A tyrosine sits on a helix of the lysine N-acyltransferase MbtK, from Actinomycetes, at a site it shares with a loop proline and a scattering of charged side chains. That site was the target for a 64-residue minibinder, whose variants we can follow one change at a time. Every structure and outcome here was computed rather than measured, so the effects on binding may be mistaken.

The target sequence was: MSARPASDGEAGPPPVPRLPEPWSVRVASGDADVELVHRWMIQPHVEKYWQQAWTPRQWRDEFDRQLAGAHSLPCLVAHDGVDIAYIEVYRVARDGLADYVPHEPHDLGVHIAIGDRDRTGRGLGRALLAALADGLLAAEPECDRVVAEPDRENTASVIAFRVAGFVQGREVALPDKTAVVMTYERRGPR

The starting binder, our first lead, was: SLLEKFLPNGVEEGEQAVKEILKRAKELAKRDPEIREVYEKFKEAPPKEKRRYTKELARLIDKQ

The predicted pose of the binder on its target:
Amino acid sequence: MSARPASDGEAGPPPVPRLPEPWSVRVASGDADVELVHRWMIQPHVEKYWQQAWTPRQWRDEFDRQLAGAHSLPCLVAHDGVDIAYIEVYRVARDGLADYVPHEPHDLGVHIAIGDRDRTGRGLGRALLAALADGLLAAEPECDRVVAEPDRENTASVIAFRVAGFVQGREVALPDKTAVVMTYERRGPR
Amino acid sequence: SLLEKFLPNGVEEGEQAVKEILKRAKELAKRDPEIREVYEKFKEAPPKEKRRYTKELARLIDKQ
């Protein structure tokens, strides 16, 4: 109790999730990562919900912006050495979401784009979601829960989060979508 | 804030509150340069970034 900050005002950037083999994760940076994320973001299944089919230069600028701050961390996730997903880990207290939902000071949020759906399948994607949530809780001891906010119309994503162990909560009206708040809480005594 | 006042009442009320904020912002932007500047940023922003501009518009409207 006395060892925890009262707020996240002094917390650093979001952590890199601790993922077990055969997963690996790296911070997205450099020209090759920019090109990969650009190629994924222009795919229809990603663009539909992300709406960030930006140029490589715009993605470079976005990575630089995130890496210079403490709000969000862009990462690439691989399975058996093959890149499969782009994620952003963010501090909810520093995110626009905080204005619309109750949150705790050290809540972490995650956005995810599966880059190659044909190769990833539902089983692998769902395993990733659970591994991410556990990995974030392991990397950030002061965080008690991980949040996701899929569009309520993205029923596949809502189901995937639920199967991965996220608890489906309330719907919330945001300017960009109506989201289903999904939470993954730390289990057991801390 | 105006958003906090509407959000606890459920998703339908929240959807209506967001629509009302944006409708009023569009109308007031015709006459208020500060609201106009934020409203133009809102229109150009990526989806997730629209959230902070909508909150700022609500604050500016509340000052009317």

We begin with p.Arg51Asn, in the binder's fourth helix. The arginine lay against the target's Gly96, Tyr100 and Pro175, made a backbone hydrogen bond to Tyr100, and formed salt bridges with Glu149 and Asp176, though Lys177 was close by. The mutant came out far behind in the prediction. It could not be placed reliably on the target, probably because a short, neutral asparagine supplied neither the reach nor the charge.

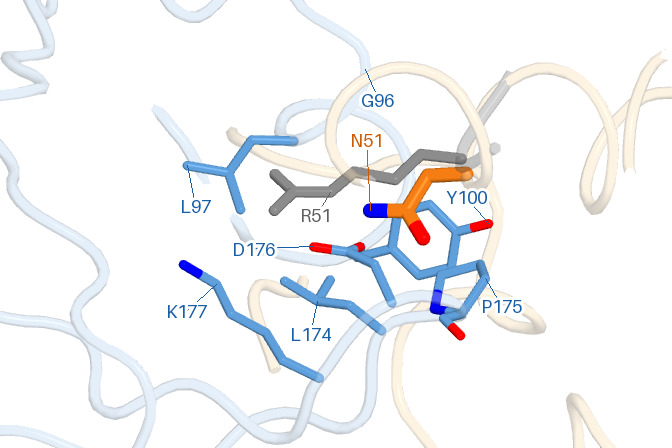
The p.Arg51Asn mutant is overlaid on the earlier pose, with the old side chain gray, the new one orange and target residues, including Tyr100, Pro175 and Asp176, blue. Each close-up shows one of several predicted models, with close polar atoms joined by dashes; the discussion ignores those that don't recur across predictions.

In the second helix, p.Glu15Tyr replaced a glutamate that paired with the target's Arg152, rested on Ala173 and hydrogen-bonded to Thr178. The prediction put this mutant behind the current lead. The tyrosine only grazed Ala173, which suggested that an aromatic ring was a poor substitute for a carboxylate with two polar partners.

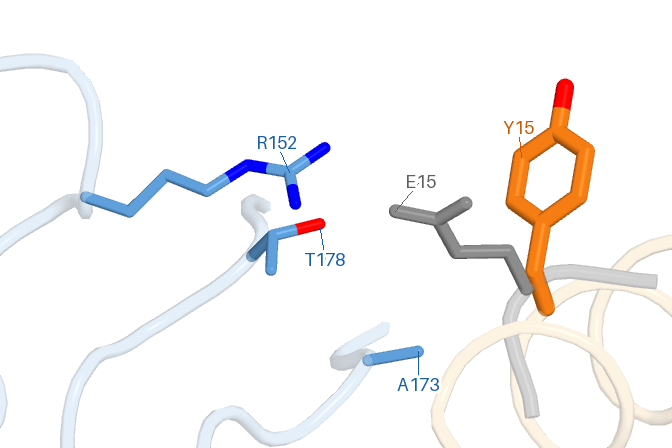
The change p.Glu15Tyr is shown with target residues Arg152, Ala173 and Thr178.

Next came p.Pro47Leu, at the start of the fourth helix, where the proline leaned on the target's Gln51 and Asp176. This one also fell behind. Leucine kept both contacts, and others appeared elsewhere, including a salt bridge from binder Glu49 to target Arg65. The contacts therefore did not explain the result, though proline's rigidity may have helped to start the helix.

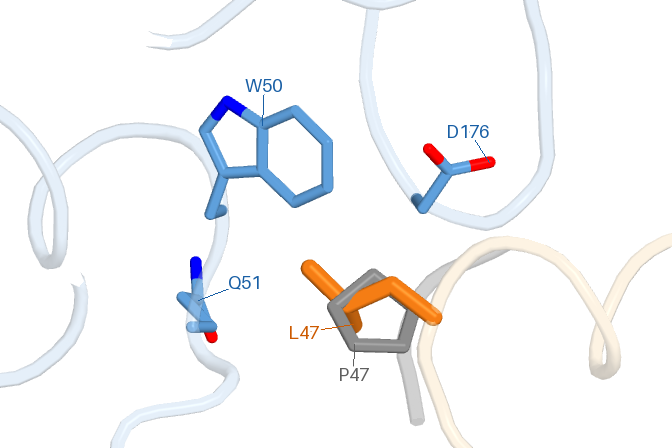
Target residues Trp50, Gln51 and Asp176 appear around p.Pro47Leu.

With p.Arg51His we returned to the arginine that bridged to the target's Glu149 and Asp176. The mutant finished far behind in the prediction, and no dependable pose emerged. Histidine is larger than asparagine but still short and mostly neutral, so both substitutions pointed to a need for length and positive charge.

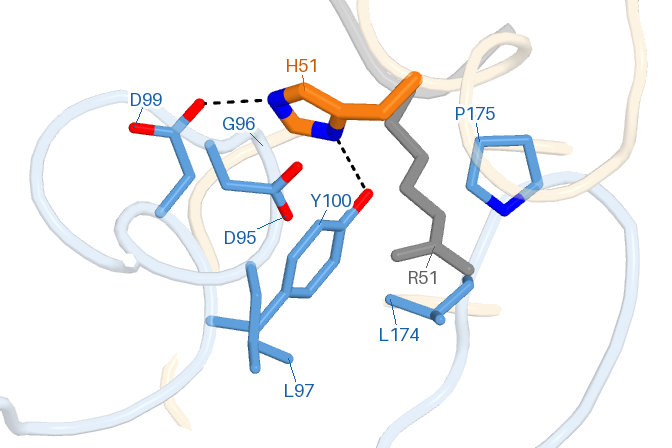
The change p.Arg51His is drawn among target residues including Asp95, Gly96, Tyr100 and Pro175.

In the first helix, p.Phe6Leu replaced a phenylalanine that had no lasting contact with the target. This mutant came out ahead in the prediction and became the current lead. Leu6 settled against the target's Tyr100, while the binder's Leu7 gained a contact with target Asp99. The smaller, more flexible side chain probably fitted beside the tyrosine more easily than a second ring.

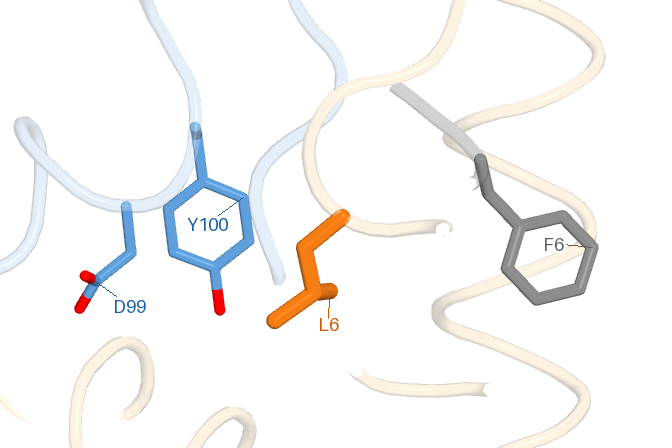
For p.Phe6Leu, the old binder is laid onto the new pose beside target Asp99 and Tyr100.

On that background, p.Gly14Met added a side chain in the second helix, where glycine just brushed the target's Ala173. The prediction left it far behind. Methionine made only glancing contacts with target Tyr100, Arg170, Val172 and Ala173, and binder Leu7 lost its packing against Asp99, Tyr100 and Val101. The extra bulk may have propped the two surfaces apart.

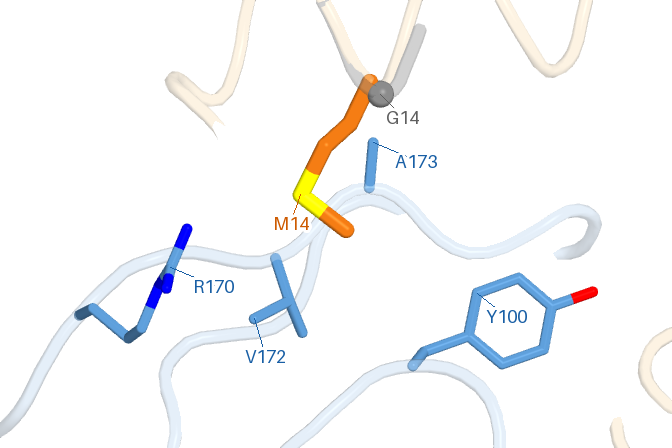
Target residues Tyr100, Arg170, Val172 and Ala173 surround p.Gly14Met.

The change p.Arg52Glu reversed a charge in the fourth helix, where the arginine hydrogen-bonded to the backbone of target Arg94. It came out behind the current lead. Glutamate merely skimmed Arg94, Gly96 and the target's amino terminus, presumably because a carboxylate could not donate the hydrogen bond that arginine had offered.

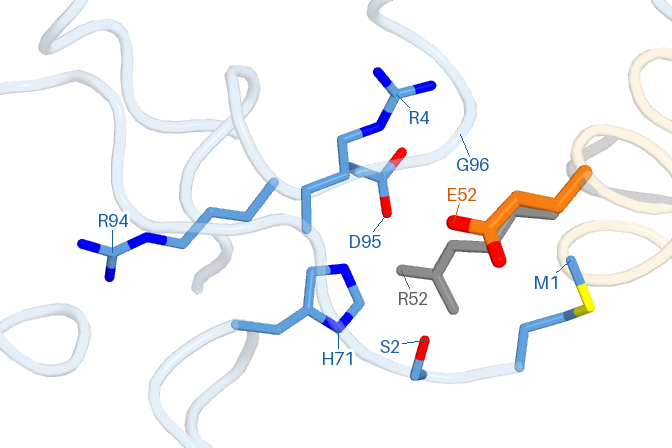
The change p.Arg52Glu appears with target residues including His71, Arg94, Asp95 and Gly96.

One turn further along, p.Lys55Pro replaced a lysine that lay against the target's Asp99 and formed a salt bridge with it. The prediction placed this mutant ahead, and Pro55 joined Leu6 in the current lead. Proline rested on both Asp99 and Tyr100. Binder Phe42 and Lys50 now met target Pro175, while Thr54 eased off it, and binder Leu7 and Pro47 each gave up some packing. Proline usually disturbs a helix, but here a local rearrangement may have been worth more than the salt bridge.

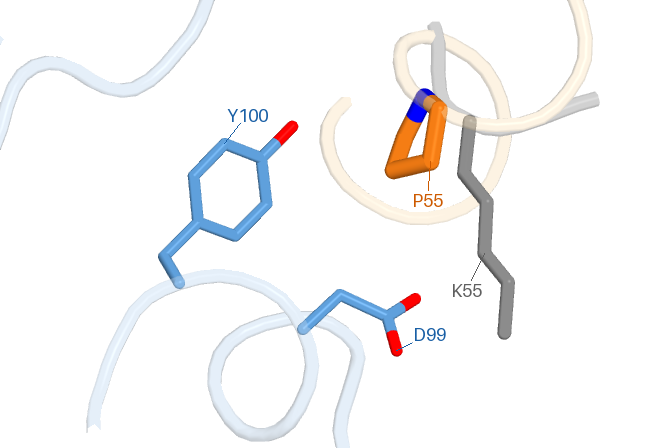
Target Asp99 and Tyr100 are drawn beside p.Lys55Pro.

Next door, p.Thr54Arg changed a threonine that now only lightly touched the target's Tyr100 and Pro175. The mutant landed far behind in the prediction. It had no convincing placement, perhaps because a long, charged side chain was hard to accommodate near those two rings and the binder's own Arg51.

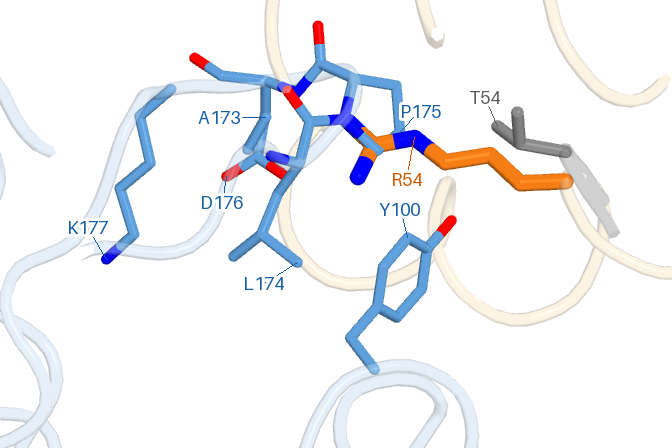
The p.Thr54Arg mutant is overlaid on the earlier pose, near target residues including Tyr100, Pro175 and Lys177.

Back in the second helix, p.Val11Glu replaced a valine that sat against the target's Glu171. This too came out far behind, and the complex lost any well-defined pose. Repulsion between the glutamates was one plausible cause, and the loss of a compact hydrophobic contact was another.

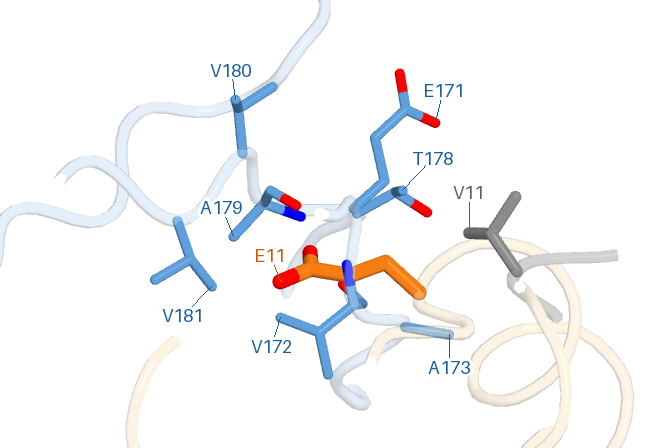
Laid onto the earlier pose, p.Val11Glu is shown with target residues including Glu171, Ala173 and Thr178.

Then p.Leu7Phe altered a first-helix leucine that nestled against the target's Tyr100. In the prediction it trailed far behind the current lead. With no reliable pose there were no new contacts to interpret, but the broad, rigid ring may have been too large for the space.

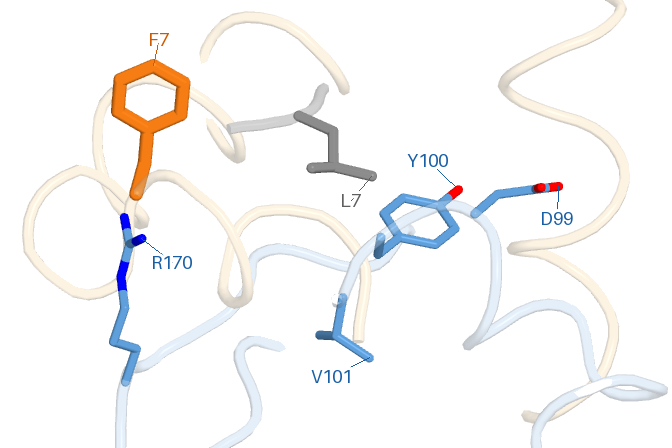
The p.Leu7Phe mutant is superimposed on the earlier pose beside target Asp99, Tyr100, Val101 and Arg170.

In the loop between the first two helices, p.Asn9Asp changed an asparagine with no consistent target contact. The mutant came out far behind. Aspartate made no consistent contact either, so the contacts offered no explanation. An effect of the new charge on the loop's shape was one possibility.

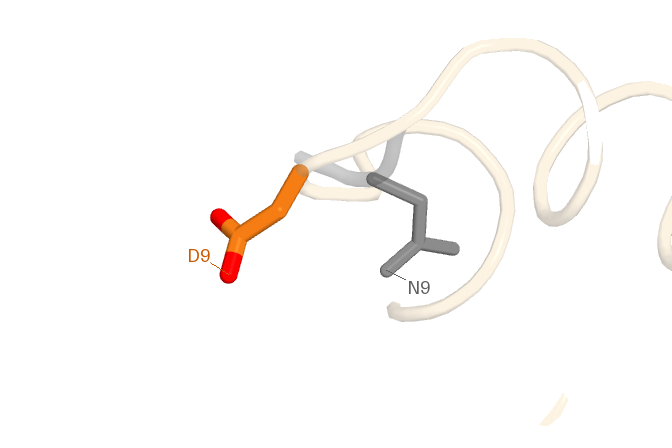
The change p.Asn9Asp is shown with no target residue near enough to draw.

The change p.Val11Asn put a neutral, polar side chain in place of the valine resting on target Glu171. The prediction set it far behind, again without a trustworthy pose. Charge repulsion alone could therefore not account for this position, and losing valine's nonpolar fit seemed the likelier common cause.

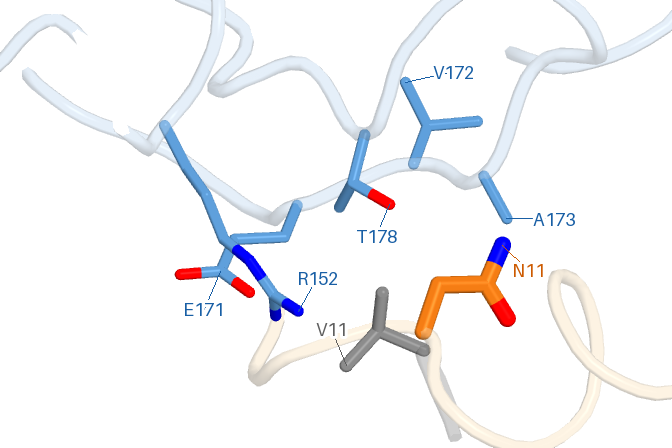
On the earlier pose, p.Val11Asn is overlaid near target residues including Arg152, Glu171 and Thr178.

In the loop again, p.Pro8Ser replaced a proline that made no sustained contact with the target. This mutant came out ahead in the prediction, so the current lead now carried Ser8 as well. The serine made a backbone hydrogen bond to target Arg170, and binder Asn9 bonded to the same arginine. Binder Arg51 gained packing against target Leu174 but lost its hydrogen bond to Tyr100 and its bridge to Asp176. Removing the proline's constraint probably let the loop turn toward Arg170.

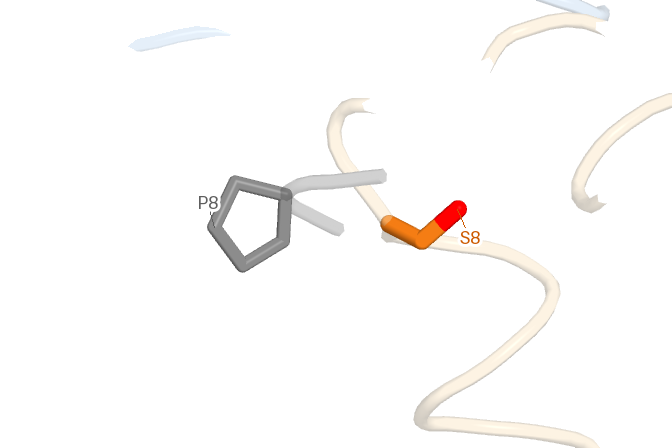
The change p.Pro8Ser appears in close-up, without any target residues drawn.

With p.Val11Phe, the valine against target Glu171 gave way to a larger hydrophobic residue. It ended far behind the current lead. The ring reached target Arg152, Glu171 and Thr178, but binder Glu15 lost its packing on Ala173, and binder Arg51 came off Tyr100 while regaining Asp176. Taken together, the substitutions here suggested that the side chain had to be both small and nonpolar.

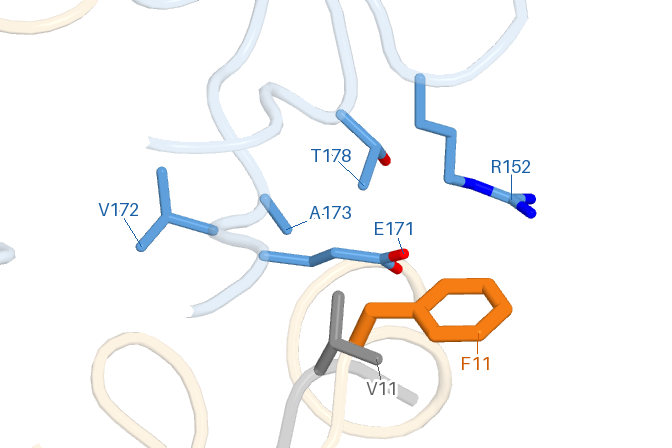
Target residues including Arg152, Glu171 and Thr178 flank p.Val11Phe.

The change p.Leu7Gln revisited the leucine lying against target Tyr100. The prediction had it about level, and the current lead kept its leucine. Glutamine hydrogen-bonded to the backbone of target Asp99, and binder Arg51 recovered its backbone bond to Tyr100. Polar contacts apparently offset the lost packing, with a flexible chain fitting where phenylalanine had not.

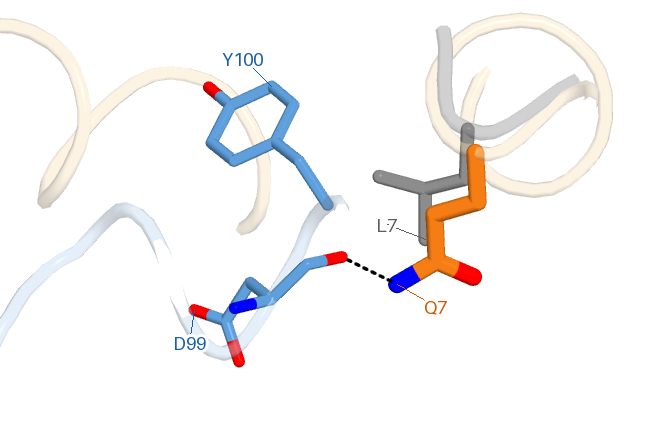
The change p.Leu7Gln is drawn beside target Asp99 and Tyr100.

In p.Thr54Leu, leucine replaced the threonine that brushed the target's Tyr100 and Pro175. This mutant came out roughly even and was not carried forward. Leu54 pressed against Pro175, but binder Val18 lost its own contact there. Despite some gains elsewhere, this looked like an exchange of packing, at a position that tolerated leucine better than the longer, charged arginine.

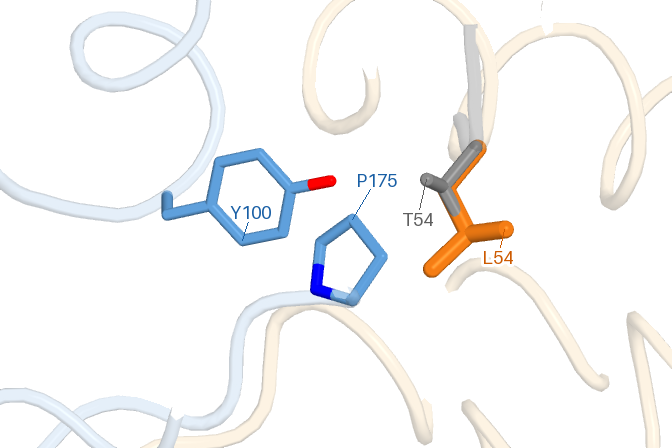
Target Tyr100 and Pro175 are shown with p.Thr54Leu.

Near the start of the fourth helix, p.Lys48Arg replaced a lysine that lay along the target's Trp50 and His111 and hydrogen-bonded to Gln52. It was neither clearly ahead nor behind in the prediction, and lysine stayed. Arginine kept both ring contacts without the hydrogen bond, suggesting that either long, positive side chain could serve.

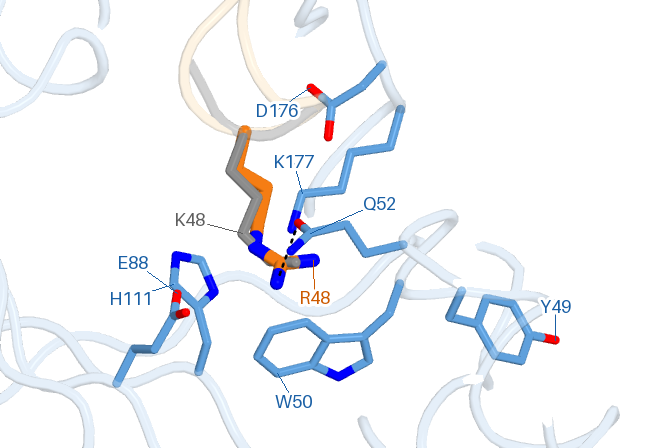
The change p.Lys48Arg appears among target residues including Trp50, Gln52 and His111.

The best design overall thus combined p.Phe6Leu, p.Lys55Pro and p.Pro8Ser. It came out far ahead of the starting binder in the prediction, with a confidently modelled interface.

Its sequence was: SLLEKLLSNGVEEGEQAVKEILKRAKELAKRDPEIREVYEKFKEAPPKEKRRYTPELARLIDKQ

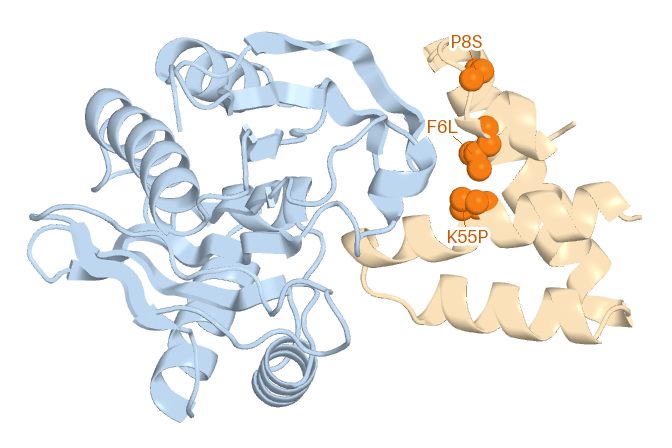
The whole final complex shows the target in pale blue and the binder in pale orange, with side chains that differ from the start as orange spheres.

So what did this target want from a binder? At the centre, the predictions favored the long, positive Arg51, which in the final model lay across target Gly96, Tyr100, Leu174 and Pro175 and paired with Asp95 and Glu149. Around the target's Tyr100 they favored modest aliphatic side chains, the binder's Leu6, Leu7 and Pro55, although glutamine served about equally at position 7. Along the target's strands, they favored serine and asparagine in the binder's loop near target Arg170, a small nonpolar Val11, a bare Gly14, and an acidic Glu15 facing target Arg152. In the binder's fourth helix they favored keeping Pro47 and the hydrogen-bond donor Arg52, while accepting lysine or arginine at 48 and threonine or leucine at 54.

The things to avoid, by the same predictions, were aromatic rings at binder positions 6, 7, 11 and 15, polar side chains at 11, bulk at 14, negative charge at 9 or 52, arginine at 54, and a shorter, uncharged residue in place of Arg51.